# Shaping a nanobody against Pseudomonas acyl carrier protein

The target is acyl carrier protein from Pseudomonas.

Target sequence: MPARNSIDSSSKESMRAAIEIKVREVVSEVSGEDVRKVRLDSSLVSLDCEDNVEEIADAIQDEFDLDQIDDDVVEGWRTVGDICRYVLKYP

Starting nanobody, numbered sequentially along the chain: QVQLVESGGGLVQAGGSLRLSCAASGSTGFIFMMGWYRQAPGKQRELVAAIDVFGNINYADSVKGRFTLSRDNAKNTVYLQMNSLKPEDTAVYYCNVGGLRQYWGQGTQVTVSS

Predicted complex (target, then binder):
């Protein structure tokens, strides 16, 4: 019978892709940047988001129904990918 | 919290049809997948059919061509049309909604008599 891990891996990849798209949309909306310019390796500084990081955190909390994200975590975000990794690892 | 409302199970003769529905409501948050699993006595729960947010549908090999999953995005509802039912399809069918967490319905019994 097929290994459970192969089925779970495919589902996790689809979920990761869906989460990444949604995070990029949130950052695009808050930053005003075209979503095509919002990539996972995009720096929040280069997107002019360092003054908006709390607004991004609030929007992420709302979109994914998360508890309040600790200030230390939010202050540590450097790229869009950092936000995605936080959501993916959210307990 | 997400609430799941399942319906459509029952007893049917082999060769017959049933349609299951599952509506997700409440504070849904991000939903990336909706679908159906089933569990027969003494067996592990297995995927039957699921649809992701991109519209990709995955069916178990044992049901391809006989079962059709469809979705009404406006209602956060999925339907499983089950045709050409066999006794081997007898199981408790569970709605599954996947986001960051997984949510499961209470299950609905499908019994296919020969």
């Amino acid at each position: 019978m097929p290994a459970r891990n192969s089925i779970d891996s495919s589902s996790k990849e689809s979920m990761r892709a869906a989460i990444e798209i949604k995070v990029r949309e949130v950052v695009s909306e808050v930053s005003g940047e075209d979503v095509r310019k919002v990539r996972l390796d995009s720096s929040l500084v280069s997107l002019d988001c360092e003054d908006n990081v709390e607004e991004i955190a609030d929007a992420i909390q709302d979109e994914f129904d998360l508890d309040q994200i600790d200030d230390d975590v939010v202050e540590g975000w450097r790229t869009v990918g950092d936000i995605c990794r936080y959501v993916l690892k959210y307990p | 919290q997400v609430q799941l409302v399942e319906s459509g199970g029952g007893l049917v003769q082999a060769g017959g049809s049933l349609r299951l529905s599952c509506a997700a409501s409440g504070s849904t948050g991000f939903i990336f997948m909706m679908g159906w699993y089933r569990q027969a006595p003494g067996k592990q729960r297995e995927l039957v059919a699921a649809i992701d947010v991109f519209g990709n549908i995955n069916y178990a090999d044992s049901v391809k061509g006989r079962f059709t999953l469809s979705r009404d995005n406006a209602k956060n509802t999925v339907y499983l049309q089950m045709n050409s039912l066999k006794p081997e399809d007898t199981a408790v069918y569970y709605c599954n909604v996947g986001g960051l967490r997984q949510y499961w319905g209470q299950g609905t019994q499908v019994t296919v008599s020969s």

All structures and binding effects here are computed predictions, and experiments might tell a different story.

## CDR3 near the target's Met15

What happens when G98F gives the binder's Gly98 an aromatic ring?

Prediction: The swap is expected to help binding. Gly98 has no consistent partner on the target, whereas Phe98 rests against the target's Met15. Methionine's flexible, nonpolar side chain suits an aromatic neighbor, which may explain the gain. This design becomes the incumbent, the best so far and the base for the next trial.

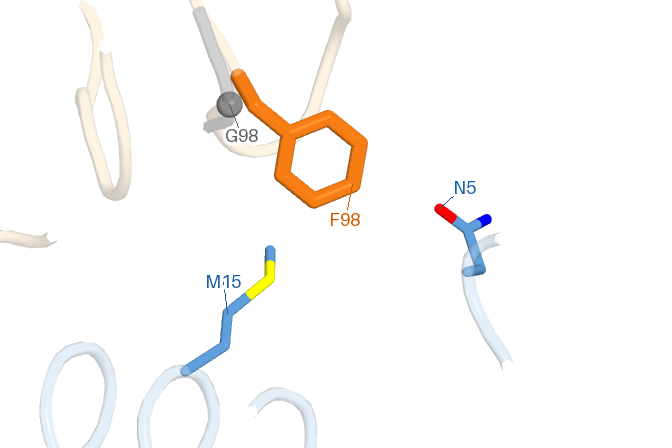
G98F beside the target's Asn5 and Met15, with the old side chain in gray, the new one in orange and target residues in blue. Here and below, any dashes link polar atoms that lie close in one sampled model; a bond that most other predictions lack is treated as absent in the text.

## CDR1 and CDR2 along the target's helices

How does F30V, a change from ring to branched side chain in CDR1, fare?

Prediction: Computed affinity is far lower. The binder's Phe30 lies against the target's Ala18, Ile19 and Phe64, and its backbone hydrogen-bonds to that of the target's Glu63. With Val30, the model cannot place the nanobody reliably. Valine may be too short to span this patch, and Phe30 stays.

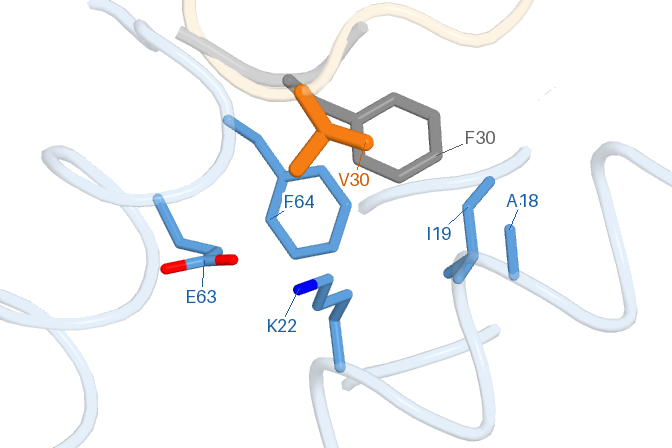
F30V with the target's Ala18, Ile19, Glu63 and Phe64.

What comes of lengthening an acidic side chain in CDR2 with D52E?

Prediction: Modelled binding is essentially unchanged. The binder's Asp52 only grazes the target's Ser14, while Glu52 reaches the target's Ser11 with a hydrogen bond. The binder's Phe30 also adds contacts with the target's Lys22 and Glu63. These additions bring no clear benefit, so the incumbent stands.

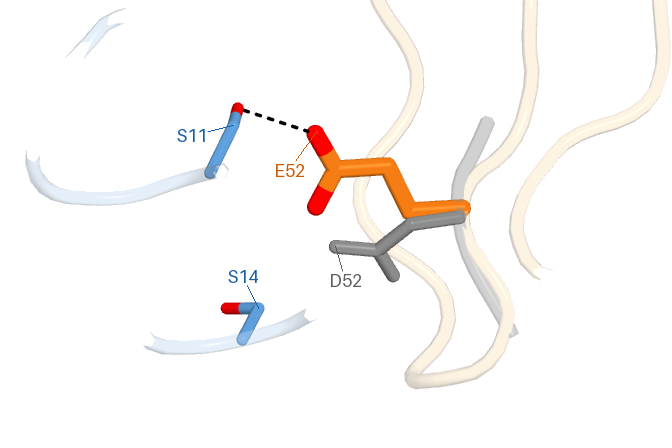
D52E near the target's Ser11 and Ser14.

What does F30L do in CDR1?

Prediction: The calculation strongly disfavors it. Where the binder's Phe30 covers the target's Ala18, Ile19 and Phe64, the leucine variant has no dependable bound arrangement. Being nonpolar is apparently not enough at this position in the present design, which keeps its phenylalanine.

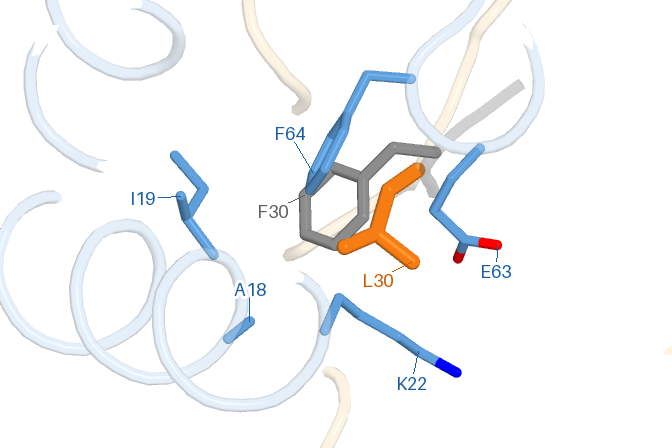
F30L among the target's Ala18, Ile19, Glu63 and Phe64.

How does the larger ring of F32W sit in CDR1?

Prediction: Expected affinity stays about level. The binder's Phe32 contacts the target's Ser14, Met15 and Ala18. Trp32 keeps the first two and exchanges Ala18 for the target's Ile7 and Ser11. There seems to be room for a bigger aromatic but no reward for it, and the swap is not kept.

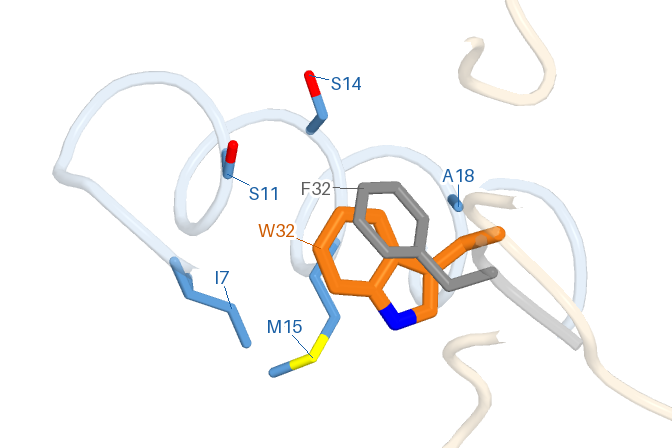
F32W with the target's Ile7, Ser11, Ser14, Met15 and Ala18.

What follows from F54I in CDR2?

Prediction: The swap is predicted to diminish binding. The binder's Phe54 spreads over the target's Ser14, Ala17, Ala18 and Ile21, but Ile54 makes no lasting contact. Small helix residues probably leave a shallow surface that a flat ring covers well. Elsewhere, the binder's Ser27 meets the target's Asp65 and its Arg101 forms a salt bridge to the target's Asp67. That does not make up the loss, and Phe54 stays.

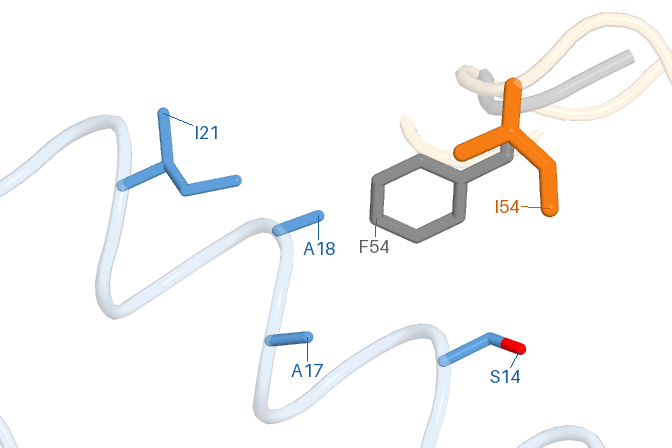
F54I facing the target's Ser14, Ala17, Ala18 and Ile21.

What is the joint effect of F32L in CDR1 and L100E in CDR3?

Prediction: By the model, this variant is much less likely to bind. In the incumbent, Phe32 sits on the target's helix around Met15, and Leu100 touches the target's Phe64 and Val87. The variant yields no trustworthy complex and is dropped. Losing a ring could be responsible, as could bringing a charge to a nonpolar patch, and this trial cannot separate the two.

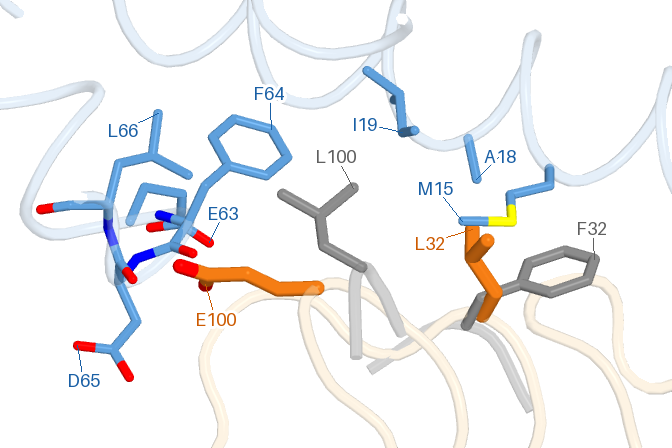
F32L and L100E laid onto the earlier design's pose, with target residues including Met15, Ala18 and Phe64.

How do T28R and F32I work together in CDR1?

Prediction: The pair is expected to hurt binding badly. The binder's Thr28 has no regular contact to lose, while its Phe32 engages the target's Ser14, Met15 and Ala18. With both replaced, the nanobody's placement becomes uncertain. The missing ring is the likelier suspect, though the arginine cannot be cleared. Neither swap is kept.

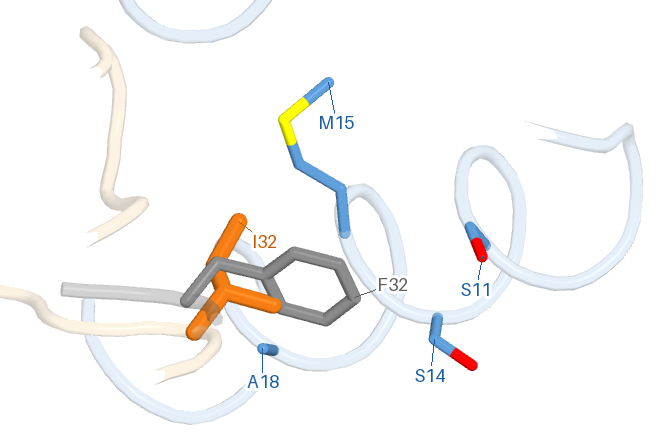
F32I by the target's Ser11, Ser14, Met15 and Ala18.

What does F32G do as a single swap?

Prediction: Modelled affinity falls steeply. The binder's Gly32 merely brushes the target's Met15, where the ring also covered Ser14 and Ala18. The nanobody shifts, bringing its Leu100 against the target's Ile19. With no second swap involved, the result suggests that the side chain at 32 helps seat the binder. The incumbent remains.

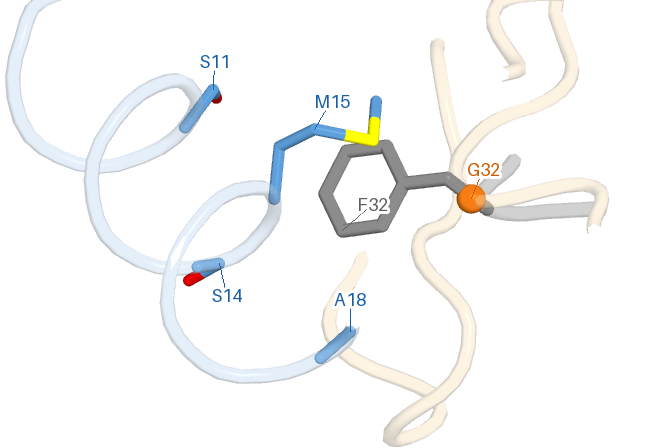
F32G alongside the target's Ser11, Ser14, Met15 and Ala18.

And what of F32H, which puts a polar ring there?

Prediction: It is heavily disfavored by the calculation. The binder's His32 still touches the target's Ser14, Met15 and Ala18, and adds hydrogen bonds to Ser14 and the Met15 backbone. However, the nanobody moves. Its Met33 and Val53 gain contacts, but its Phe54 leaves the target's Ser14 and Ala18, and its Leu100 leaves the target's Val87. Satisfying a polar ring may come at the expense of packing elsewhere, and Phe32 is retained.

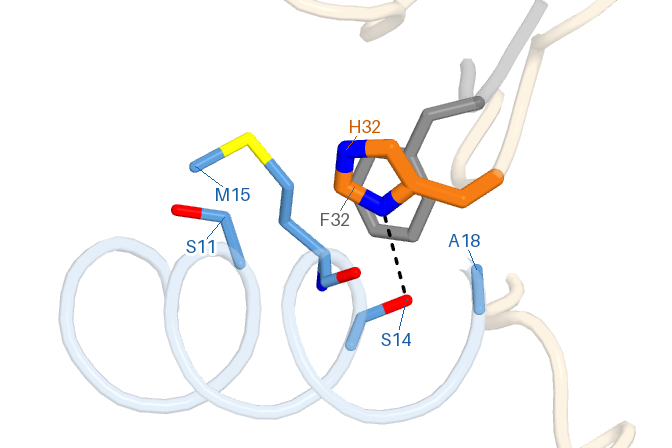
F32H against the target's Ser11, Ser14, Met15 and Ala18.

How does CDR2 respond to the added hydroxyl of F54Y?

Prediction: Computed affinity is lower. The binder's Tyr54 hydrogen-bonds to the backbone of the target's Ala18 and rests on that residue. The binding position changes, though, and the ring no longer covers the target's Ser14, Ala17 or Ile21. As with isoleucine, lost coverage of the helix is a plausible cause. The incumbent keeps Phe54.

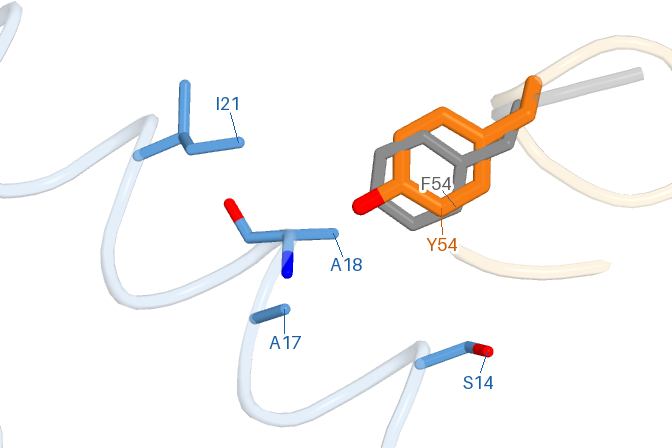
F54Y over the target's Ser14, Ala17, Ala18 and Ile21.

## CDR3 together with the other loops

What results from the two glutamines of M33Q and F98Q?

Prediction: The calculation sees little difference. The binder's residue 33 has no stable target contact in either form. Gln98 only skims the target's Ile7 and Met15, giving up the ring's closer fit to Met15, while the binder's Leu100 picks up the target's Ile19. That may compensate, so a ring at 98 does not look indispensable. The incumbent is unchanged.

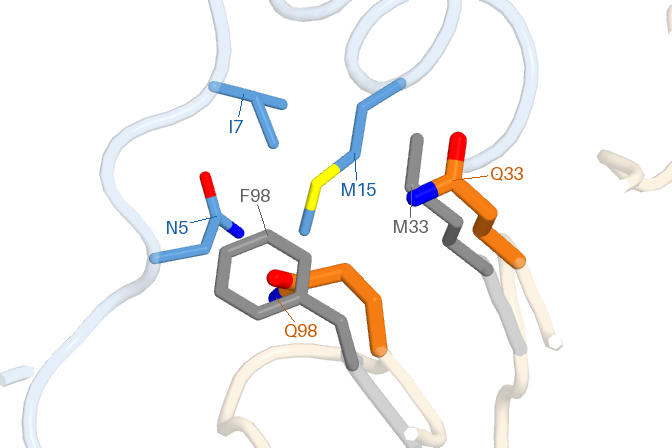
F98Q and M33Q with the target's Asn5, Ile7 and Met15.

What happens when D52E is paired with L100I?

Prediction: Together they are predicted to boost binding. The binder's Ile100 keeps leucine's partners, the target's Phe64 and Val87, and adds Ile19, Leu66 and Tyr90, plus a hydrogen bond from its backbone to the target's Arg4. The binder's Glu52 hydrogen-bonds to the target's Ser11, which the binder's Phe32 now touches too. Next to Ile100, Arg101 forms salt bridges with the target's Asp65 and Asp67.

Since D52E alone was neutral, the gain probably comes from isoleucine's fit in this nonpolar patch or from the combination. Both swaps enter the incumbent.

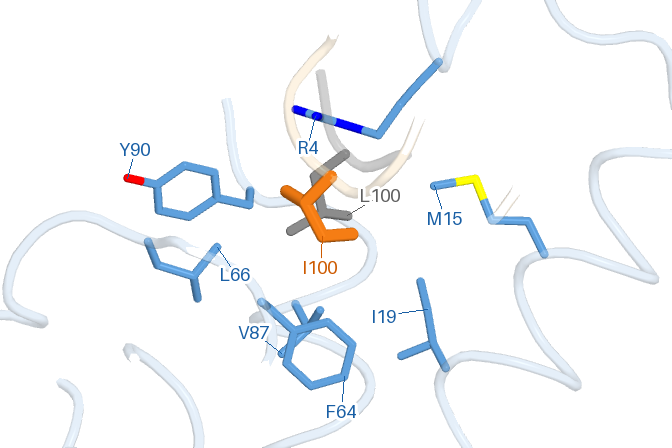
L100I amid the target's Arg4, Ile19, Phe64, Leu66, Val87 and Tyr90.

## Around the target's Ala18, Phe64 and Asp65

What does F30L do in this incumbent?

Prediction: This time the calculation favors it. The binder's Leu30 holds on to the target's Ala18 and Phe64 and the backbone bond with Glu63, but releases Ile19. The binder's Phe32 trades the target's Ser11 and Ser14 for Ala18 and Ile19. Its Val53 also reaches the target's Ala18, while its Ile100 lets go of the target's Ile19.

The same swap was strongly disfavored before Glu52 and Ile100 arrived, so its effect depends on them, perhaps because they let nearby side chains share out the surface differently. Leu30 is carried forward.

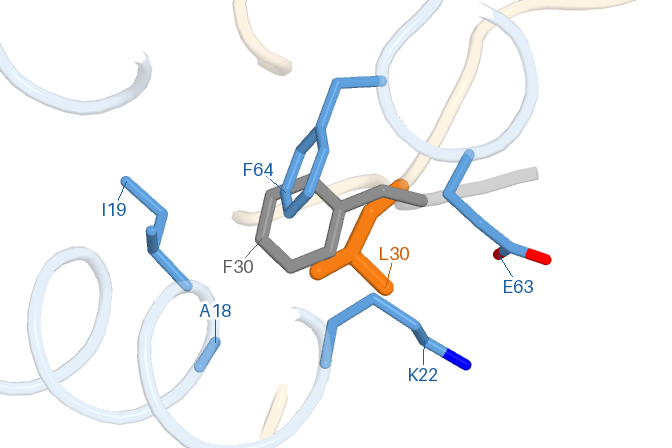
F30L next to the target's Ala18, Ile19, Glu63 and Phe64.

How does an aromatic side chain fare earlier in CDR1, with T28Y?

Prediction: The swap is expected to hurt binding. The binder's Thr28 and its replacement Tyr28 both make only glancing contact with the target's Asp65, so the contacts do not explain the decline. Thr28 stays.

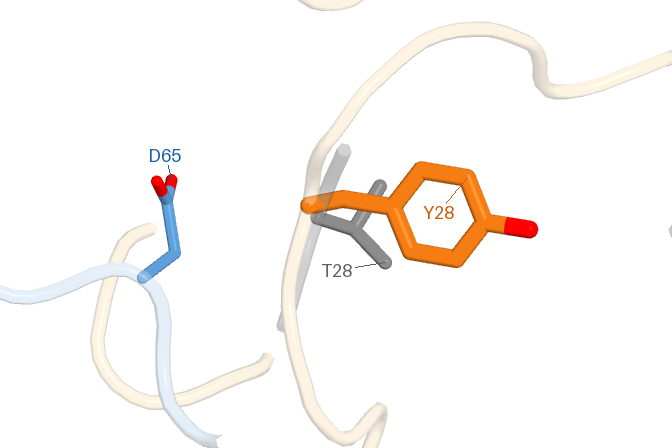
T28Y near the target's Asp65.

What does the extra carbon of V53I do in CDR2?

Prediction: Modelled affinity hardly moves. Valine and isoleucine at the binder's position 53 both lean on the target's Ala18, and the added bulk finds no new partner. The incumbent keeps Val53.

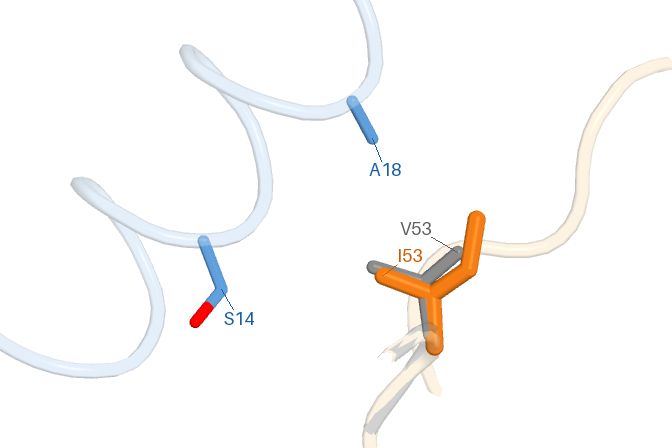
V53I with the target's Ser14 and Ala18.

What comes of combining S27N in CDR1 with G99A in CDR3?

Prediction: The model finds this design more likely to bind. The binder's Asn27 settles against the target's Asp65, which Ser27 scarcely reached. Like the glycine before it, the binder's Ala99 has no persistent target contact, but neighboring Phe98 regains a hold on the target's Met15 that had loosened along the way. Alanine may steady the loop, although neither swap can be credited alone. Both join the incumbent.

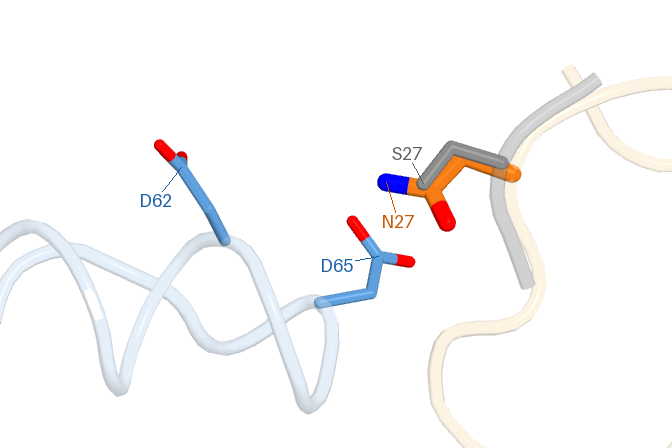
S27N beside the target's Asp62 and Asp65.

What happens when L30F and E52D restore two starting residues?

Prediction: The pair is predicted to diminish binding. The binder's Phe30 keeps leucine's contacts and adds the target's Lys22. The binder's Glu52 by now hydrogen-bonds to the target's Ser11 and Ser14, whereas Asp52 engages only Ser14. The binder's Met33 gains the target's Ser11, but its Val53 and Phe98 lose the target's Ala18 and Met15, respectively. These losses may outweigh the gains, with each swap's share unknown. The incumbent stands.

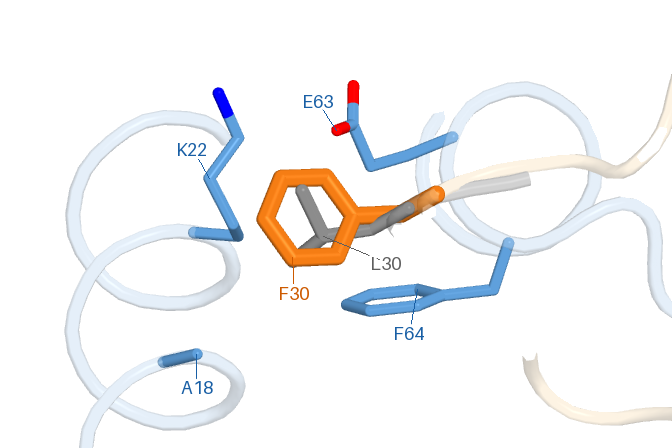
L30F with the target's Ala18, Lys22, Glu63 and Phe64.

## The whole interface

The best design carries S27N, F30L, D52E, G98F, G99A and L100I. Its predicted binding is far better than that of the starting nanobody, and its interface is modelled with confidence.

Final sequence: QVQLVESGGGLVQAGGSLRLSCAASGNTGLIFMMGWYRQAPGKQRELVAAIEVFGNINYADSVKGRFTLSRDNAKNTVYLQMNSLKPEDTAVYYCNVFAIRQYWGQGTQVTVSS

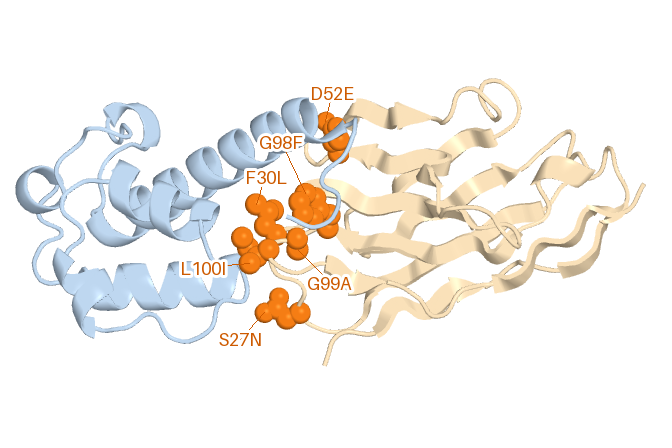
The final complex, with the target in pale blue, the binder in pale orange and side chains that differ from the start as orange spheres.

The predictions favor a binder that covers the target's nonpolar helix surfaces with well-fitted hydrophobic side chains. The binder's Phe32 lies on the target's Met15, Ala18, Ile19 and Phe64, and tryptophan is the only replacement tried that holds level. Its Phe54 spans the target's Ser14, Ala17, Ala18 and Ile21. Its Ile100 meets the target's Phe64, Leu66 and Tyr90, and its Phe98 adds a helpful but apparently replaceable contact with the target's Met15. Binder position 30 calls for a sizable nonpolar residue on the target's Ala18 and Phe64, with leucine favored over phenylalanine once Glu52 and Ile100 are present.

Around this core, the favored design matches polar groups to polar groups. The binder's Glu52 reaches the target's Ser11 and Ser14, its Asn27 rests on the target's Asp65, and its positively charged Arg101 pairs with the target's Asp65 and Asp67.

The calculations argue against giving the binder glycine or histidine at 32, isoleucine or tyrosine at 54, valine at 30 or tyrosine at 28. Leucine or isoleucine at 32, arginine at 28 and glutamate at 100 are also suspect, though they appear only in paired swaps. On this target, a new hydrogen bond is not predicted to pay off when it comes with displaced hydrophobic packing.